Engineer: A lone tryptophan sits among acidic and hydrophobic residues on a mostly helical face of our target, a DUF3349 domain-containing protein from Limnothrix. The binder is a nanobody, numbered sequentially along its chain.

The target sequence is: MLLPPAIRDYVKAQFPIEQQETVLGILVNYPQDPAATAHTEQVLMAALTLAGGNLGQLKAYVEVAIEDEAELLGWAAAEGMHP

The starting nanobody is: EVQLVESGGGLVQAGGSLRLSCAASGSISSIRTIGWYRQAPGKQRVVVASIYSDGRILYSNSVKGRFTISRDNAKNTVYLQMNSLKPEDTAVYYCWLRDESGTKYWGQGTQVTVSS

Computed backbone of the complex, before any changes:
Amino acid sequence: MLLPPAIRDYVKAQFPIEQQETVLGILVNYPQDPAATAHTEQVLMAALTLAGGNLGQLKAYVEVAIEDEAELLGWAAAEGMHP
Amino acid sequence: EVQLVESGGGLVQAGGSLRLSCAASGSISSIRTIGWYRQAPGKQRVVVASIYSDGRILYSNSVKGRFTISRDNAKNTVYLQMNSLKPEDTAVYYCWLRDESGTKYWGQGTQVTVSS
Repeated sequence: MLLPPAIRDYVKAQFPIEQQETVLGILVNYPQDPAATAHTEQVLMAALTLAGGNLGQLKAYVEVAIEDEAELLGWAAAEGMHP
Repeated sequence: EVQLVESGGGLVQAGGSLRLSCAASGSISSIRTIGWYRQAPGKQRVVVASIYSDGRILYSNSVKGRFTISRDNAKNTVYLQMNSLKPEDTAVYYCWLRDESGTKYWGQGTQVTVSS
């Protein structure tokens, strides 16, 4: 998956530089439907925002999303983020 | 086939504590995810805390630092220790779980009321 600039810029701004390659690798390897690119971007931005610059939290939220994207968006909604 | 029974709800003053329990029984093959949601009056049911099969624990920001989720694997029971309760914690609290097949189960809910 080719990551959009918005996602790459967020990672550069919010995560420690020594972790950024690992973060990008997690996101690039995220399962996606080419016909639903906007939805996938929404899910990945929600996971990144929930993680708040913490790699361990990002891994946890990405695993939630892999199992059930609606559950991940439910976590975002509970925090007042865009579902 | 799976039954979830919550207990421990009640009326408590702000600053107080409650401990919720949720016992899972019935034909449980294995628990993948277990946790708590709550629904405040006039609001949507939202997630509070969850434990995942790999041991990951997630909390909503509104309860982080005040609530602690834990489980007793031998008893298929999950707990929610709620400290420093606030009036905005007033809600019906629902236990839920997802088994290894991905099927979701919900409890009937237990009322928690925090008076000011």

Analyst: That tryptophan is Trp75, which meets the binder's Val47, Tyr52 and Leu58. Nearby, the target's Glu67, Asp68 and Glu71 form an acidic patch facing the binder's Arg32, Trp96, Arg98 and Lys104. Every structure and change in binding here is predicted, not measured.

Engineer: Each step is compared with the best design so far, the incumbent. Would p.Leu58Phe outcompete the starting nanobody?

Analyst: No, it is predicted to lose. The binder's Leu58, in CDR2, rests against the target's Tyr61 and Trp75. With phenylalanine, no reliable binding arrangement emerges. The larger, rigid ring may fit poorly beside those aromatic side chains.

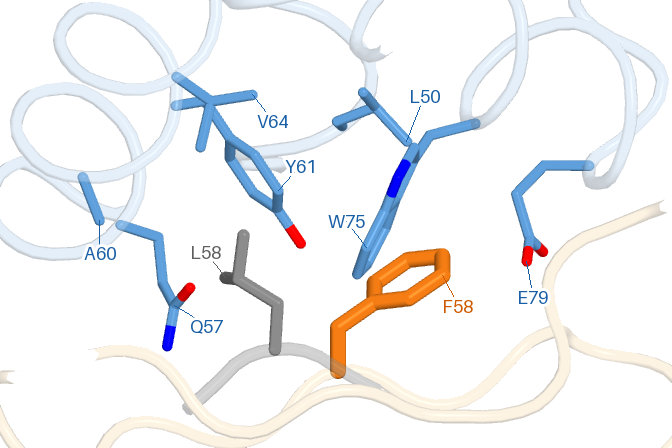
p.Leu58Phe near the target's Tyr61 and Trp75, with the old side chain gray, the new one orange and target residues blue. Here and below, any dashes link polar atoms that lie close in one sampled model; the description keeps to bonds found in a majority of the models.

Engineer: Is the p.Tyr52Lys version a better binder?

Analyst: No, it is predicted to be poorer. The binder's Tyr52, also in CDR2, lies against the target's Val64 and hydrogen-bonds to Glu71 and Trp75. The lysine variant's placement is uncertain. A positive charge might suit Glu71, but a flexible chain probably cannot replace a ring carrying a well-placed hydroxyl.

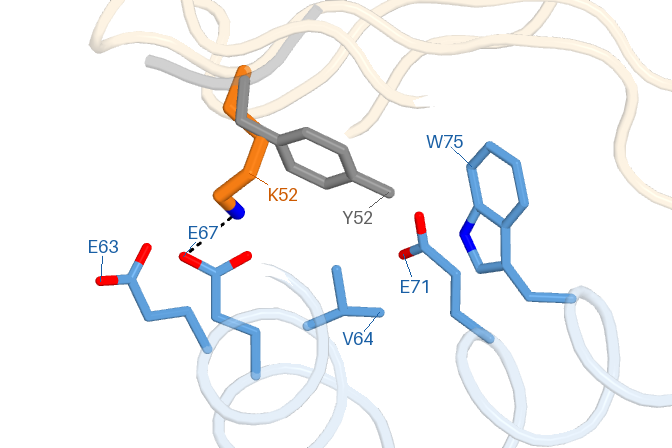
p.Tyr52Lys with the target's Val64, Glu71 and Trp75.

Engineer: What does p.Tyr52Ile/p.Leu58Val do to affinity?

Analyst: It lowers predicted affinity, and the complex is poorly defined. Isoleucine cannot make the tyrosine's hydrogen bonds, while valine has less reach than leucine toward the target's Tyr61 and Trp75. Either substitution could be responsible, or both.

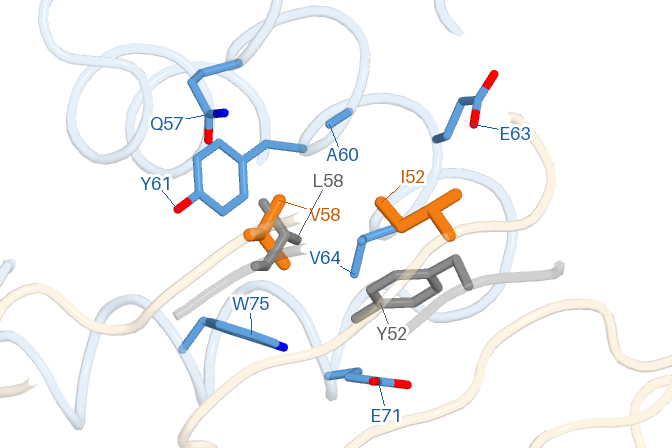
p.Tyr52Ile/p.Leu58Val with the target's Tyr61, Val64, Glu71 and Trp75.

Engineer: Would p.Leu58Thr beat the incumbent?

Analyst: No, it is expected to lose, with no dependable pose to inspect. Threonine is shorter and more polar than leucine, so it probably covers the target's Tyr61 and Trp75 less well. Going smaller fails here, as going larger does.

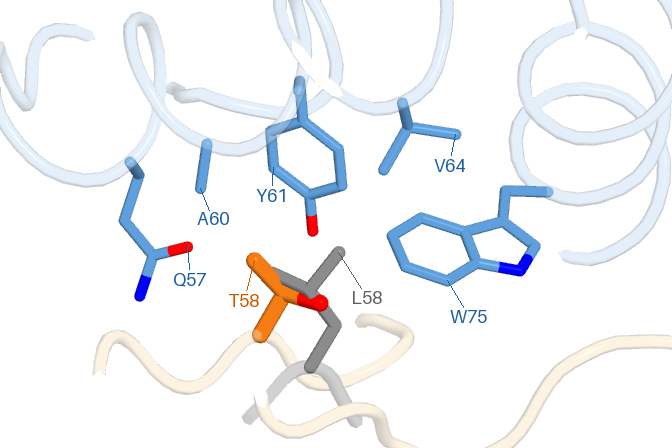
p.Leu58Thr with the target's Tyr61 and Trp75.

Engineer: Does p.Leu58Val/p.Arg98Phe make a better binder?

Analyst: No, the prediction is a poorer one that the model cannot place reliably. The binder's Arg98, in CDR3, forms salt bridges with the target's Glu67, Asp68 and Glu71, which phenylalanine cannot do. That looks costly, but Leu58 changes too, so the blame cannot be divided.

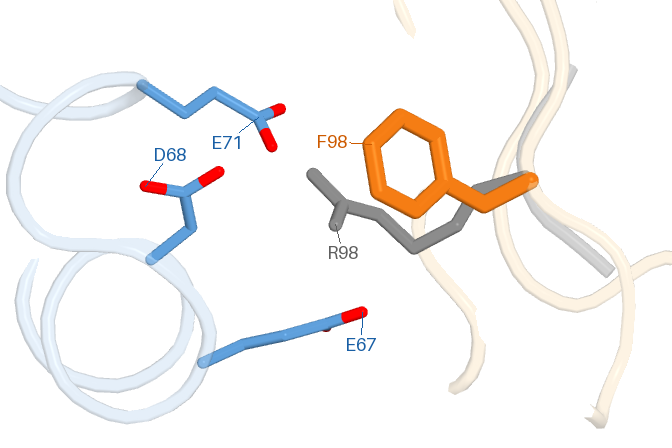
p.Arg98Phe, laid onto the earlier design's pose, with the target's Glu67, Asp68 and Glu71.

Engineer: How does p.Tyr52His/p.Leu58Ile affect affinity?

Analyst: Predicted affinity falls, and the pose is again unresolved, although both substitutions look conservative. Histidine keeps a ring but may not reach the target's Glu71 and Trp75 as tyrosine does. Isoleucine matches leucine's size but branches nearer the backbone, which could alter its fit against Tyr61. Neither is tested alone.

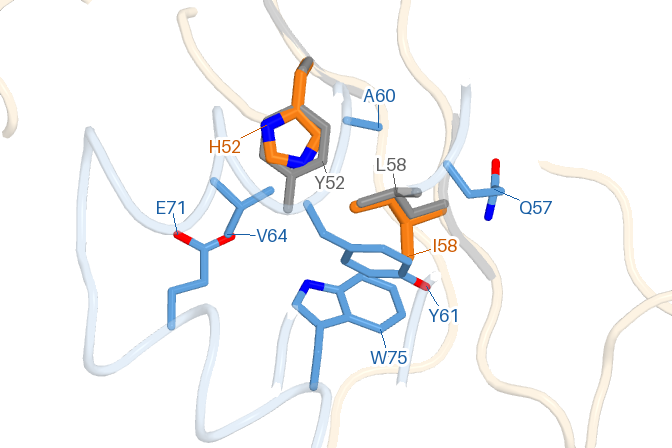
p.Tyr52His/p.Leu58Ile, laid onto the earlier design's pose, with the target's Tyr61, Val64, Glu71 and Trp75.

Engineer: Would p.Arg32Asn/p.Ser53Tyr outcompete the incumbent?

Analyst: Yes, it is predicted to win, and it becomes the incumbent. In CDR1, Arg32's salt bridge with the target's Glu67 gives way to a glancing contact from asparagine. In CDR2, Ser53 has no lasting contact, whereas tyrosine brushes Glu67. The binder's Tyr52 also settles against Glu71. That closer fit may outweigh the lost salt bridge, though neither substitution can take the credit alone.

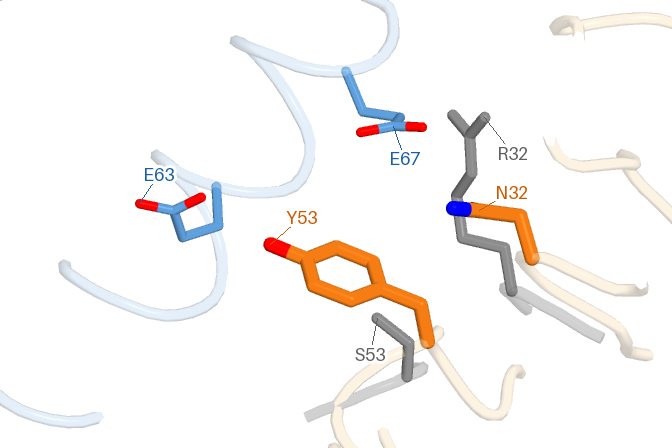
p.Arg32Asn/p.Ser53Tyr with the target's Glu63 and Glu67.

Engineer: On that background, is p.Tyr52Met/p.Tyr59Phe a better binder?

Analyst: No, it is predicted to be far poorer, and its position on the target is uncertain. Methionine lacks the ring and hydroxyl that Tyr52 presents to the target's Val64, Glu71 and Trp75. The binder's Tyr59, in CDR2, only grazes Tyr61 and Trp75, and phenylalanine removes its hydroxyl. I suspect position 52, but this pair cannot establish that.

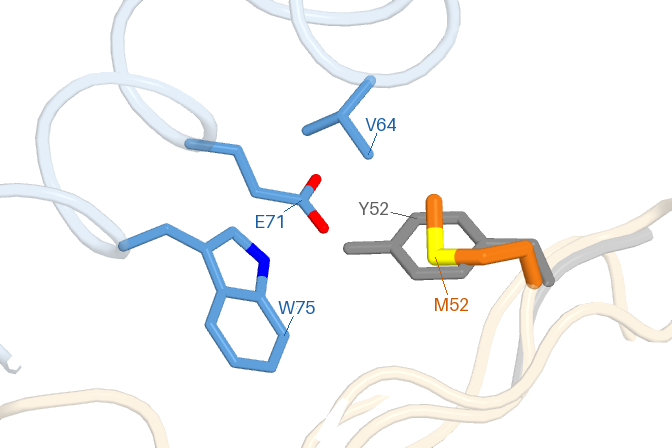
p.Tyr52Met, laid onto the earlier design's pose, with the target's Val64, Glu71 and Trp75.

Engineer: What does p.Tyr59Gly do to affinity?

Analyst: It lowers the computed affinity and leaves no trustworthy pose. Tyr59's faint contacts with the target's Tyr61 and Trp75 hardly explain that. Perhaps glycine loosens the strand that holds the neighboring Leu58 in place.

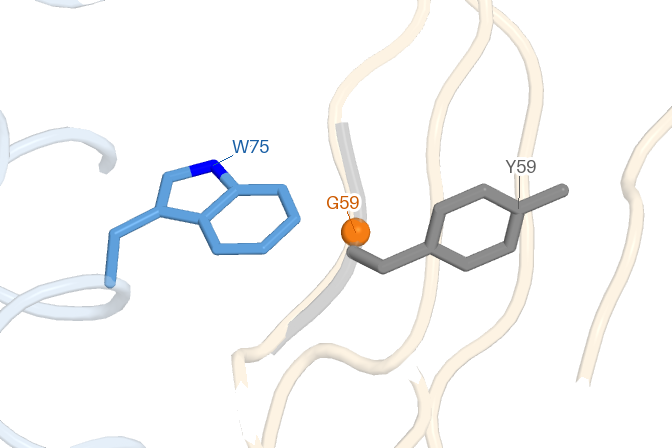
p.Tyr59Gly with the target's Trp75.

Engineer: Would p.Trp96Arg win against the incumbent?

Analyst: Yes, it is expected to win, and it is carried forward. The binder's Trp96, at the base of CDR3, leans on the target's Glu71, while arginine forms a salt bridge with it. The binder's Asn32 also gains a hydrogen bond to Glu67. A positive side chain plausibly suits this acidic patch better than a neutral ring.

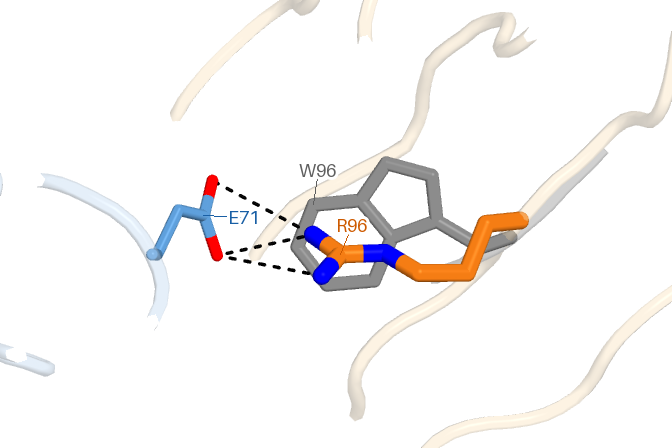
p.Trp96Arg with the target's Glu71.

Engineer: With Arg96 in place, does p.Leu58Phe give a better binder?

Analyst: No, a far poorer one is predicted. Leucine's contacts with the target's Tyr61 and Trp75 again give way to an ill-defined complex. The gains elsewhere do not appear to make the larger ring any more acceptable.

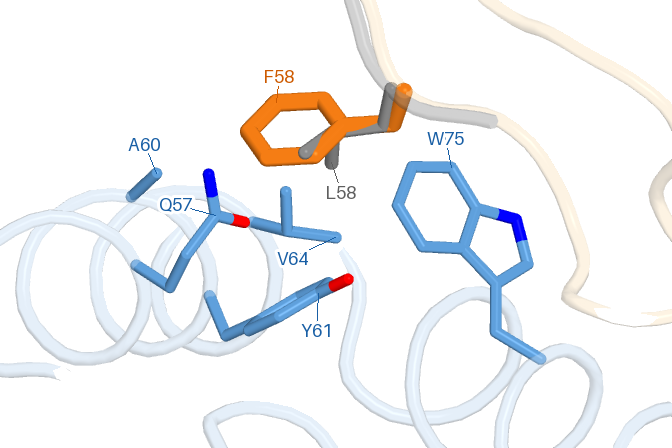
p.Leu58Phe with the target's Tyr61, Val64 and Trp75.

Engineer: What happens to affinity with p.Thr33Ala?

Analyst: Predicted affinity rises greatly, making this the new incumbent. Threonine and alanine at this CDR1 position both just skim the target's Glu71, so the local contact does not explain it. Elsewhere, the binder's Arg56 in CDR2 gains contact with Glu63 and a salt bridge to Glu67, while Asn32 loses its hydrogen bond to Glu67. The smaller side chain may let the loops seat differently.

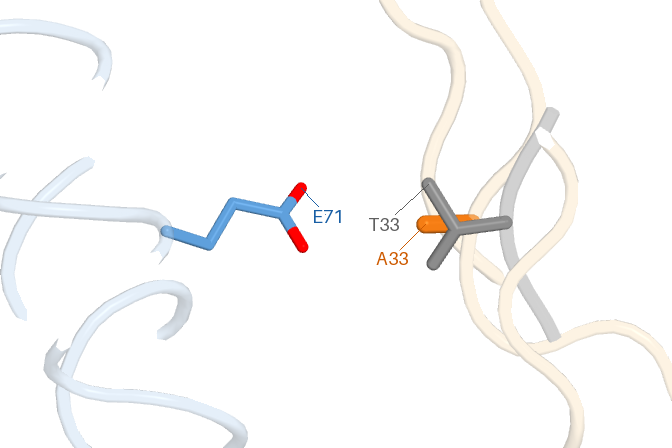
p.Thr33Ala with the target's Glu71.

Engineer: Would p.Leu58Asn outcompete that design?

Analyst: No, it is predicted to lose by a wide margin. Asparagine still lies against the target's Tyr61 and Trp75, but the binder's Arg56 and Arg98 both lose their salt bridges to Glu67, even as Asn32 regains its hydrogen bond there. An amide is probably a poor substitute for hydrocarbon beside these rings, and the disturbance seems to spread across the interface.

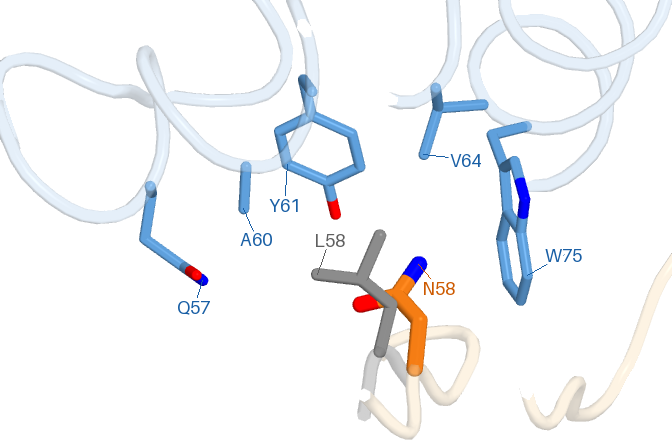
p.Leu58Asn with the target's Tyr61 and Trp75.

Engineer: Is the p.Arg96Trp/p.Thr103Asn version a better binder?

Analyst: No, it is modelled as poorer. Restoring tryptophan trades the salt bridge with the target's Glu71 for a nonionic contact. The binder's Tyr52 no longer rests against Glu71, and Arg98 loses its bridge to Asp68. Position 103, in CDR3, makes no persistent contact with either side chain. Its effect is not isolated, but the result agrees with the earlier preference for Arg96.

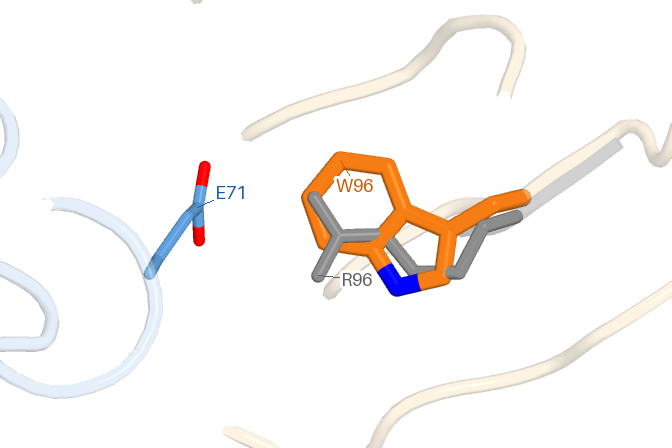
p.Arg96Trp with the target's Glu71.

Engineer: What does p.Tyr53Gln do to affinity?

Analyst: It leaves predicted affinity about unchanged, so the incumbent stays. In this design the binder's Tyr53 lies against the target's Glu67, whereas glutamine only brushes it. The ring's closer contact apparently adds little.

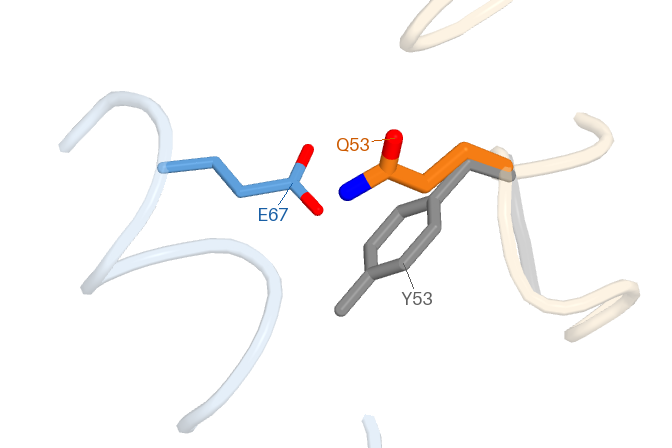
p.Tyr53Gln with the target's Glu67.

Engineer: Would p.Asn32Gly beat the incumbent?

Analyst: Probably not; they look evenly matched in the predictions, and Asn32 stays. Both residues make only marginal contact with the target's Glu67, which suggests that the asparagine side chain contributes little here.

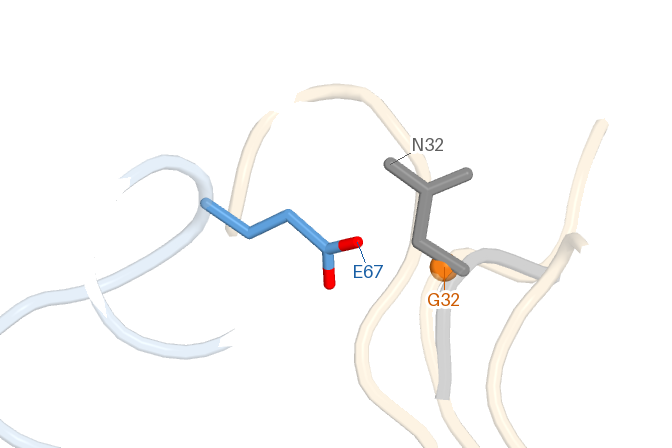
p.Asn32Gly with the target's Glu67.

Engineer: Which design comes out best overall?

Analyst: The one carrying p.Arg32Asn/p.Thr33Ala/p.Ser53Tyr/p.Trp96Arg. It is predicted to bind far better than the starting nanobody, and its interface is modelled with confidence.

Its sequence is: EVQLVESGGGLVQAGGSLRLSCAASGSISSINAIGWYRQAPGKQRVVVASIYYDGRILYSNSVKGRFTISRDNAKNTVYLQMNSLKPEDTAVYYCRLRDESGTKYWGQGTQVTVSS

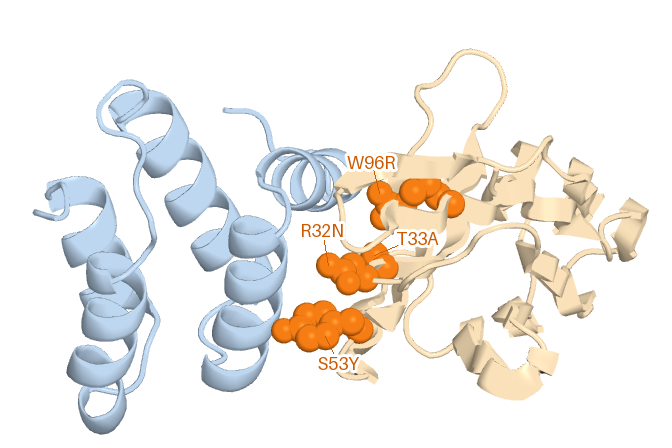
The whole final complex, with the target pale blue, the binder pale orange and side chains that differ from the start as orange spheres.

Engineer: So what does this target want from a binder?

Analyst: At the hydrophobic patch, the predictions favor Leu58 against the target's Tyr61 and Trp75, and Tyr52 resting on Val64 and Glu71 while hydrogen-bonding to Glu71 and Trp75. Every variant altering either position fares worse, although several carry a second substitution.

At the acidic patch, they favor well-placed positive charges: the binder's Arg96 for Glu71, Arg56 for Glu67, Lys104 for Asp68, and Arg98 for all three. Not every salt bridge is needed, since Arg32 is dropped in an improving pair. The framework adds Val46 on the target's Ala78, Val47 on Trp75 and Asn61 hydrogen-bonded to Glu79, though no step tests these.

They also favor alanine over threonine at binder position 33, while position 32 tolerates glycine and position 53 glutamine. They argue against larger or more polar replacements for Leu58, lysine at 52, glycine at 59, and uncharged aromatic rings in place of the arginines facing the acidic patch, with firmer evidence at 96 than at 98.